# Mutating an antibody Fv against a Streptomyces DUF4232 protein

The target was a DUF4232 domain-containing protein from Streptomyces.

Target sequence: MLLTATNTGSVPCNAYGAPYLRWDDGQAATTFLEASKPQAVLTLAPGESAYAGIMYQSADGSGSEGHTARALGVLFGNRAGDGSTGPSVRLTLPNGGVHTDSSAWVTYWQSRSEDALAW

Starting Fv, numbered sequentially along each chain: VH: EVQLVESGGGLVQPGGSLRLSCAASGFTFSDRAMSWVRQAPGKGPEWVANIDSASGSTHYVDSVKGRFTISRDNAKNSLYLQMNSLRAEDTAVYYCARLNSLTWSFMYWGQGTLVTVSS VL: DIQMTQSPSSLSASVGDRVTVTCRASEFGDILANWYQQKPGKAPKVLIYATSYLQSGVPSRFSGSGSGTDFTLTISSLQPEDFATYYCQQGWRAPWTFGQGTKLEIK

Modelled complex:
Amino acid sequence: MLLTATNTGSVPCNAYGAPYLRWDDGQAATTFLEASKPQAVLTLAPGESAYAGIMYQSADGSGSEGHTARALGVLFGNRAGDGSTGPSVRLTLPNGGVHTDSSAWVTYWQSRSEDALAW
Amino acid sequence: EVQLVESGGGLVQPGGSLRLSCAASGFTFSDRAMSWVRQAPGKGPEWVANIDSASGSTHYVDSVKGRFTISRDNAKNSLYLQMNSLRAEDTAVYYCARLNSLTWSFMYWGQGTLVTVSS
Amino acid sequence: DIQMTQSPSSLSASVGDRVTVTCRASEFGDILANWYQQKPGKAPKVLIYATSYLQSGVPSRFSGSGSGTDFTLTISSLQPEDFATYYCQQGWRAPWTFGQGTKLEIK
Repeated sequence: MLLTATNTGSVPCNAYGAPYLRWDDGQAATTFLEASKPQAVLTLAPGESAYAGIMYQSADGSGSEGHTARALGVLFGNRAGDGSTGPSVRLTLPNGGVHTDSSAWVTYWQSRSEDALAW
Repeated sequence: EVQLVESGGGLVQPGGSLRLSCAASGFTFSDRAMSWVRQAPGKGPEWVANIDSASGSTHYVDSVKGRFTISRDNAKNSLYLQMNSLRAEDTAVYYCARLNSLTWSFMYWGQGTLVTVSS
Repeated sequence: DIQMTQSPSSLSASVGDRVTVTCRASEFGDILANWYQQKPGKAPKVLIYATSYLQSGVPSRFSGSGSGTDFTLTISSLQPEDFATYYCQQGWRAPWTFGQGTKLEIK
């Protein structure tokens, strides 16, 4: 699954770390894939996008301790990693929901979608 | 340059055993999911097994469950396939492949090692 | 299991032709198609992953598209080195099934 965040504003902004994801009303944020951490903070000009790859199902696609999530909450972290730069964004998941479990992970923000999908 | 080199193929009688090895180089082996894919003569590829990077979890195609064991040694950059109770239908070229866990694509392949199961 | 059915099974074409290969999944869902090229005596090589993403080092004459159950690989201007067998593979649910292949031959 590919997550895209676009700067629709009129000034540059930064995409820090990785997106904080919650499946439905889950308590814990999805694990970050540390190997995907970029060398530098991403700065987005107006109209530019950042990308994150989301692995949400086990390799066999059958998940044994998962659930079907219907919504995905996305929170954008601050520079310090101890808060957010804005409110959580709630996304509706396709096809009536997505099966996910505790093995799910998300990449750090990438400047190119190819890099977000390279895992 | 990503390189995957398989070894250990050969001729074996039905009910016999073989162990395949794959030497990996050109990437951080411990960060990547790995797979075995086989191709019977005149047929398309068939996924056999994969092993995750983070969890070490293993998954198998139904036809090999209980007979084949995938394993890895990250210190040696090596992937293995232990094949027991071999059958004629296991005759194929066996490829070591690097698995993308976001797209479930086989991004890099070795040259393969031939396994022939025959009386 | 999700079956991937390729069409055509074989195809004759000339250098410079535009070529399209199709792949149909037996089930509807969030299916991604991955595409591979295989030359005789060689391992398969990924061309396209996640339906439309071009692998690094693959020429831009290769492209992929599709959604739902129907996926296509297109070669916009066929080159001599493109004569090979092409496989699709689904990236939605294990087992990670391949199509039966499309053999592309010189006319």

All structures and outcomes described here came from computation, and none was measured experimentally.

Candidate 1. VL Asp30Trp replaced a CDR-L1 aspartate that hydrogen-bonded to target Asn95. The result was a large predicted loss, and the starting design was retained. The mutant could not be placed reliably on the target, so there were no new contacts to interpret. Exchanging a small hydrogen-bond acceptor for a bulky indole was a plausible cause.

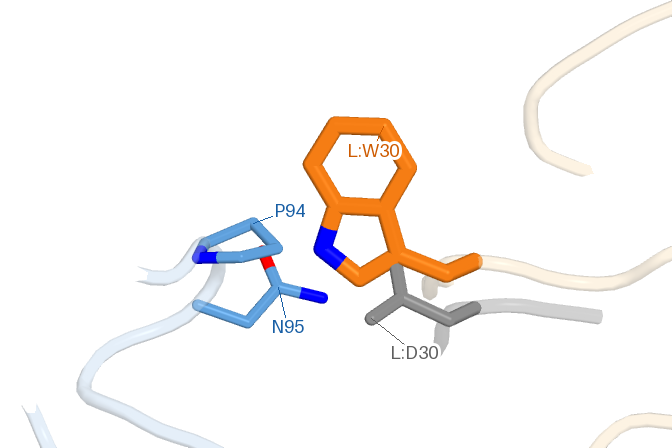
VL Asp30Trp is shown with the old side chain in gray, the new one in orange, and target Pro94 and Asn95 in blue. Dashes in these pictures mark polar contacts in a single prediction; the text follows the consensus of the predictions, so the two can differ.

Candidate 2. VH Leu99Phe enlarged a CDR-H3 residue that only grazed target Trp119. The mutation was computed to be favorable and was carried forward. Phenylalanine also made only marginal contact with that tryptophan, but VH Thr103 now rested against target Leu117. The ring may therefore have acted indirectly, by adjusting how the loop sat.

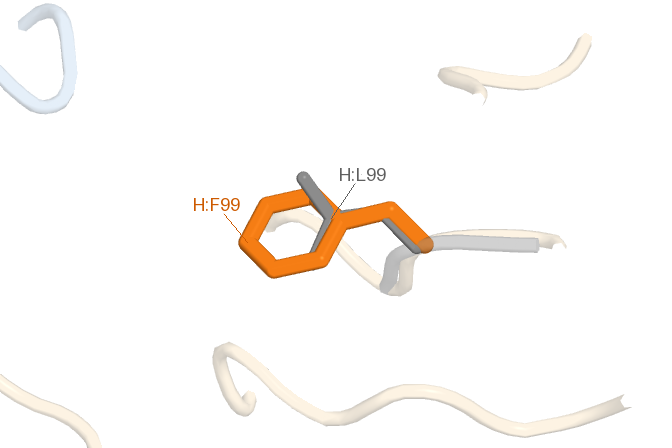
VH Leu99Phe is shown, with no target residue near enough to be drawn.

Candidate 3. VH Asp31Phe in CDR-H1 was paired with VH His59Ser in CDR-H2. The aspartate had lain against target Ala35, while the histidine had both touched and hydrogen-bonded to target Asp60. The modelled interaction got weaker, and neither mutation was kept. Both new residues touched the same partners, but the hydrogen bond was gone. Serine may have been too short to make it, although the two mutations were not tested separately.

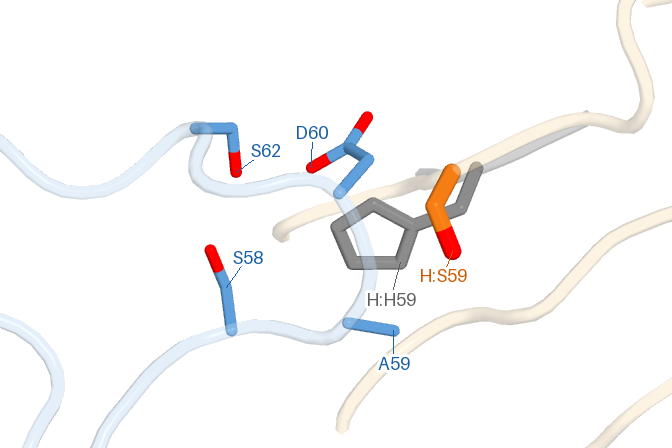
VH His59Ser is shown beside target Ser58, Ala59, Asp60 and Ser62.

Candidate 4. VL Asp30Trp was tried with VH Phe99 now present, again removing the aspartate bonded to target Asn95. Against the best design so far, it was computed to be unfavorable and was dropped. The tryptophan settled against target Met1, Pro94, Asn95 and Val98 without a hydrogen bond. Covering more surface apparently did not make up for losing the aspartate's polar contact.

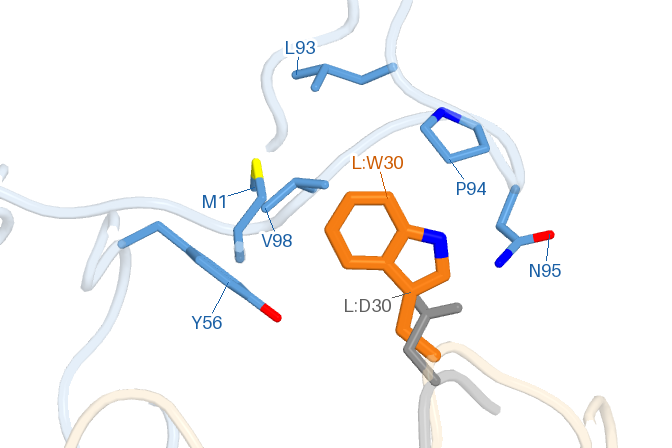
VL Asp30Trp is shown among target residues including Met1, Pro94, Asn95 and Val98.

Candidate 5. VL Trp92Tyr and VL Arg93Leu changed neighbors in CDR-L3. The tryptophan had brushed target Tyr56, and the arginine had no stable contact with the target. The pair gave a predicted gain and joined VH Phe99 in the best design so far. VL Tyr92 lightly touched target Tyr56 and Gln57, and VL Leu93 packed against target Gln57 and Asp60, although VH His59 lost its hydrogen bond to the latter. The added packing may have outweighed that loss, but neither mutation could be credited alone.

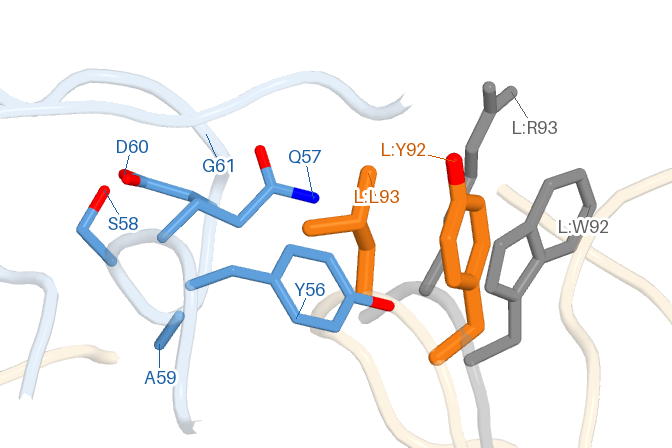
VL Trp92Tyr and VL Arg93Leu are shown along the target loop from Tyr56 to Gly61.

Candidate 6. VH Arg32Tyr in CDR-H1 came with VH Trp104Arg in CDR-H3. The original arginine had hydrogen-bonded to the backbone of target Ala118 and leaned on target Trp119, while VH Trp104 had sat against target Tyr56. A predicted loss followed, and both mutations were discarded. VH Tyr32 kept the packing but not the bond, VH Arg104 merely skimmed target Met55 and Gln57, and VL Leu93 lost contact with target Gln57 and Asp60. Any of these changes could have contributed.

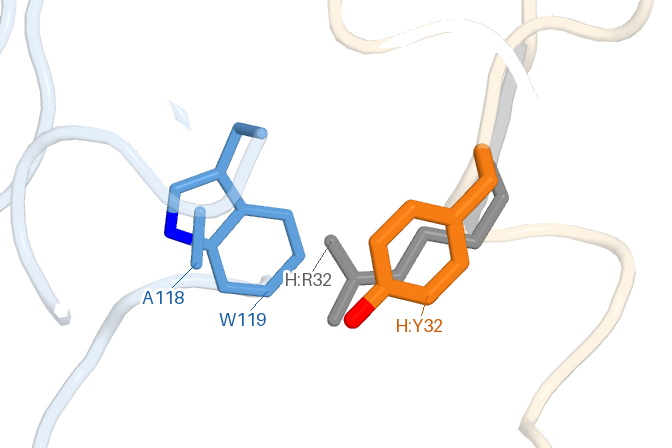
VH Arg32Tyr is shown next to target Ala118 and Trp119.

Candidate 7. VH Trp104Arg was tested alone, removing the ring that met target Tyr56. The modelled interaction weakened, so the tryptophan stayed. Arginine formed a hydrogen bond to the backbone of target Gln57, while VL Leu93 lost its contact with that residue. In these surroundings, the new bond seemingly did not repay the lost packing.

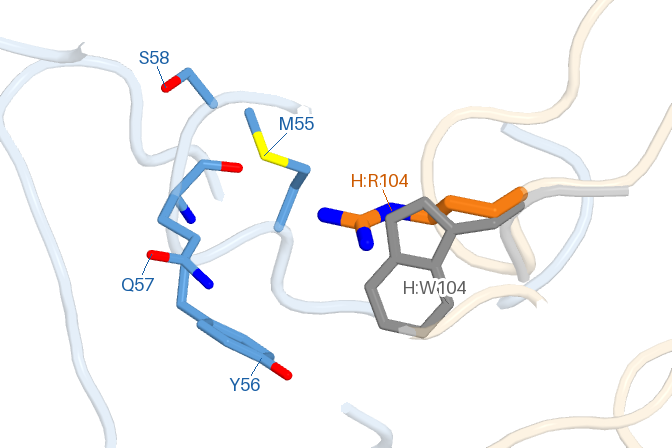
VH Trp104Arg is shown with target Met55, Tyr56, Gln57 and Ser58.

Candidate 8. VH Ser101Met lengthened a CDR-H3 residue that touched target Trp105 and shared a backbone-to-backbone hydrogen bond with target Trp119. It was computed to be unfavorable and was not kept. Methionine preserved both contacts and also reached target Met55, so the contacts did not explain the result. One possibility was that a larger side chain strained the loop's fit.

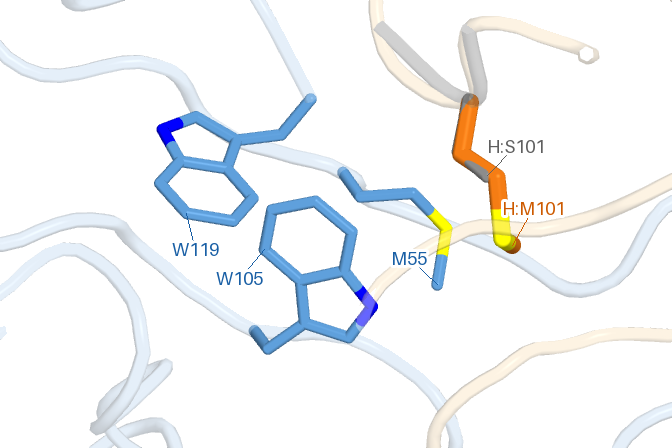
VH Ser101Met is shown near target Met55, Trp105 and Trp119.

Candidate 9. VH Ser101Met and VL Asp30Trp together replaced the serine beside target Trp105 and Trp119 and the aspartate bonded to target Asn95. The combination produced a predicted loss, leaving the best design so far unchanged. Methionine again added target Met55 to its contacts. VL Trp30 lay against target Pro94, Asn95, Gly97 and Val98 and hydrogen-bonded to the glycine's backbone, while VL Leu93 lost target Gln57. Even with a bond of its own, tryptophan did not appear to rescue the pair.

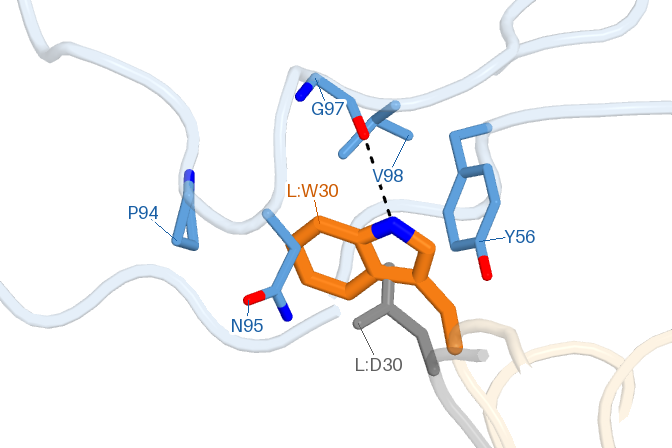
VL Asp30Trp is shown with target Tyr56, Pro94, Asn95, Gly97 and Val98.

Candidate 10. VH Trp104Arg was combined with VL Asp30Trp, changing the residues that met target Tyr56 and Asn95, respectively. The modelled interaction became much weaker, and the pair was set aside. VH Arg104 bonded to the backbone of target Gln57, and VL Trp30 touched target Pro94 and Val98. VL Leu93 lost both target Gln57 and Asp60. The costs of two individually unfavorable mutations probably accumulated.

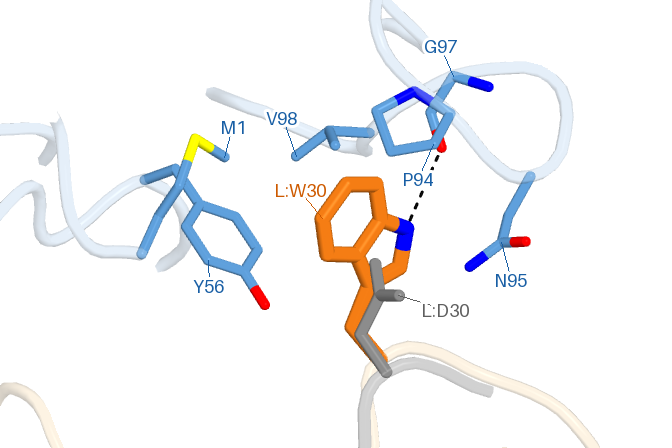
VL Asp30Trp is shown facing target residues including Pro94, Asn95, Gly97 and Val98.

Candidate 11. VH Leu102Tyr altered a CDR-H3 leucine nestled among target Gly53, Ile54, Met55, Trp105, Leu117 and Trp119. It was computed to be strongly unfavorable, and leucine was retained. No dependable bound arrangement emerged. The largely hydrophobic pocket probably could not accommodate a longer, rigid ring carrying a hydroxyl group.

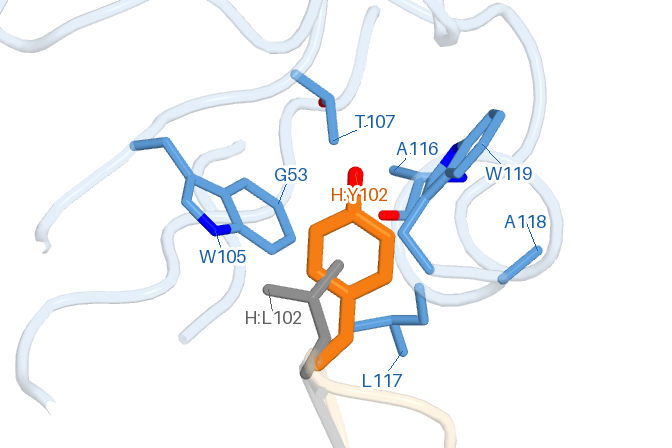
VH Leu102Tyr is overlaid on the earlier design's pose, among target residues including Gly53, Trp105, Leu117 and Trp119.

Candidate 12. VH Ser101Met was paired with VL Trp96Phe in CDR-L3. The serine had contacted target Trp105 and Trp119, and VL Trp96 had rested on target Ala59. The outcome was a predicted loss, and neither mutation was adopted. Phenylalanine maintained the alanine contact, methionine again reached target Met55, and VL Leu93 lost target Gln57. Because VH Ser101Met had been unfavorable alone, this result said little about the phenylalanine.

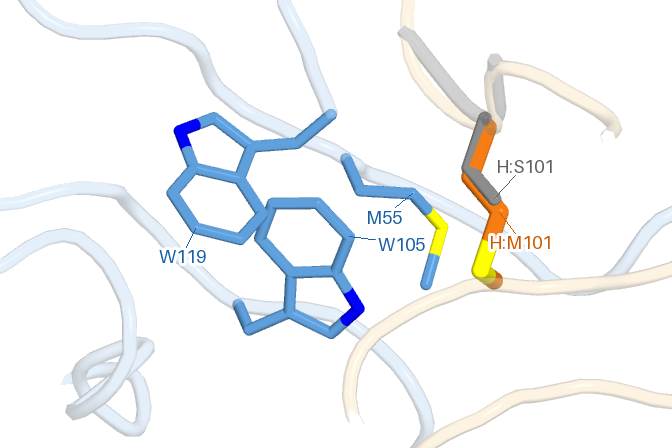
VH Ser101Met is shown alongside target Met55, Trp105 and Trp119.

Candidate 13. VH Asp31Met and VH Ser101Phe replaced the aspartate on target Ala35 and the serine at target Trp105 and Trp119. The predicted loss was large, and both were dropped. The complex could not be modelled with confidence. Crowding at VH position 101 would fit the methionine results, although removing VH Asp31 might also have mattered.

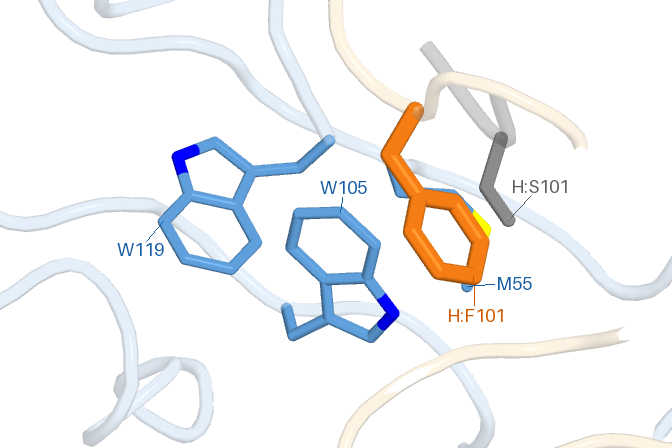
VH Ser101Phe is overlaid on the earlier design's pose, with target Met55, Trp105 and Trp119.

Candidate 14. VH Trp104Arg and VL Trp96Phe replaced the tryptophans that lay against target Tyr56 and Ala59, respectively. The modelled interaction got stronger, and both mutations were carried forward. VH Arg104 now hydrogen-bonded to the backbone of target Gln57, Ser58 and Ala59, while VL Phe96 kept its alanine contact. VH His59 and VL Ala94 gained packing against target Asp60, although VL Leu93 lost target Gln57. Since the arginine alone had been unfavorable, the smaller VL ring may have given its guanidinium group room to engage the loop's carbonyls. A mutation's value could thus depend on a residue in the other chain.

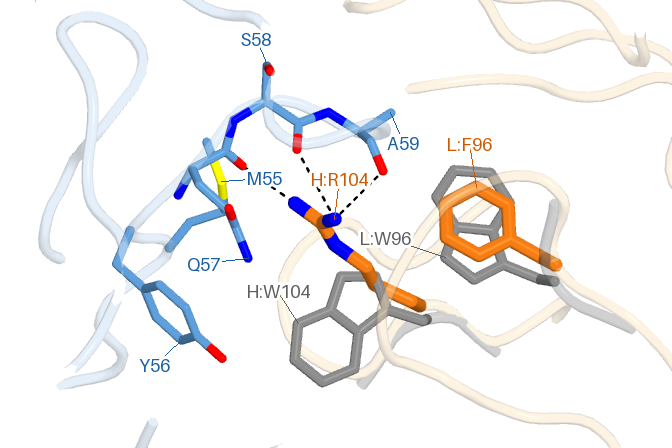
VH Trp104Arg and VL Trp96Phe are shown along the target loop from Met55 to Ala59.

Candidate 15. VH Asp52Asn changed a CDR-H2 residue with no lasting target contact, and VL Leu93Arg restored the original arginine where leucine had touched target Asp60. The pair was computed to be highly unfavorable and was rejected. VH Asn52 still had no steady partner, and VL Arg93 only grazed target Ala59. VH Arg104 lost its bonds to target Ser58 and Ala59 and instead packed against the alanine, which VH His59 no longer touched. VL Tyr49 gained contact with target Leu117. Disruption of the backbone bonds was a likely cause, though either mutation could have triggered it.

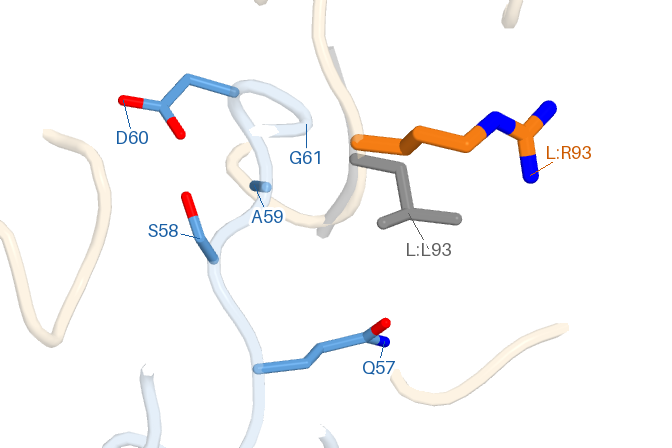
VL Leu93Arg is shown beside the target loop from Gln57 to Gly61.

The best design overall was candidate 14, a large predicted gain over the start, with a confidently modelled interface. It carried VH Leu99Phe and Trp104Arg, together with VL Trp92Tyr, Arg93Leu and Trp96Phe.

Final sequence: VH: EVQLVESGGGLVQPGGSLRLSCAASGFTFSDRAMSWVRQAPGKGPEWVANIDSASGSTHYVDSVKGRFTISRDNAKNSLYLQMNSLRAEDTAVYYCARFNSLTRSFMYWGQGTLVTVSS VL: DIQMTQSPSSLSASVGDRVTVTCRASEFGDILANWYQQKPGKAPKVLIYATSYLQSGVPSRFSGSGSGTDFTLTISSLQPEDFATYYCQQGYLAPFTFGQGTKLEIK

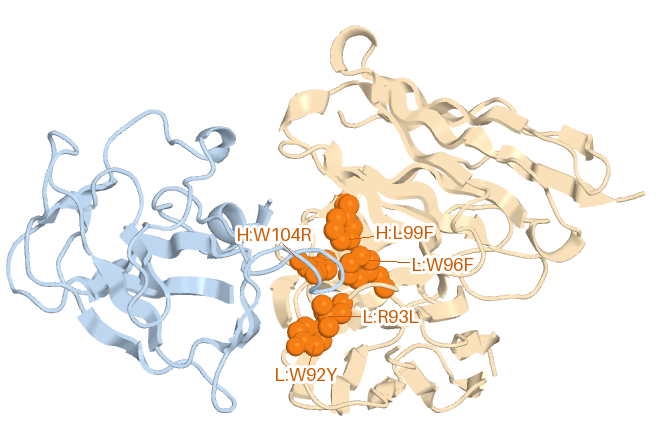
The whole final complex is shown with the target in pale blue, the binder in pale orange, and side chains that differ from the start as orange spheres.

The predictions favored a binder that held two parts of this target. At the hydrophobic pocket and adjoining C-terminal residues, they favored leucine at VH 102, a small serine at VH 101 and a supporting phenylalanine at VH 99. VH Arg32, Asn100 and Ser101 supplied hydrogen bonds to the backbone of target Ala118, Leu117 and Trp119, respectively, while VL Tyr53 lay along the helix and bonded to target Ser113.

At the target loop from Gln57 to Asp60, the predictions favored a hydrogen-bonding arginine at VH 104, provided phenylalanine occupied VL 96. They also favored VL Tyr92 and Leu93 as a pair, with VH His59 and VL Ala94 completing the packing. Beyond these two regions, aspartate at VL 30 suited target Asn95 better than tryptophan did.

The changes to avoid, by these predictions, were added bulk at VH 101, VH 102 or VL 30, and combinations that cost the backbone hydrogen bonds of VH Arg32 or Arg104.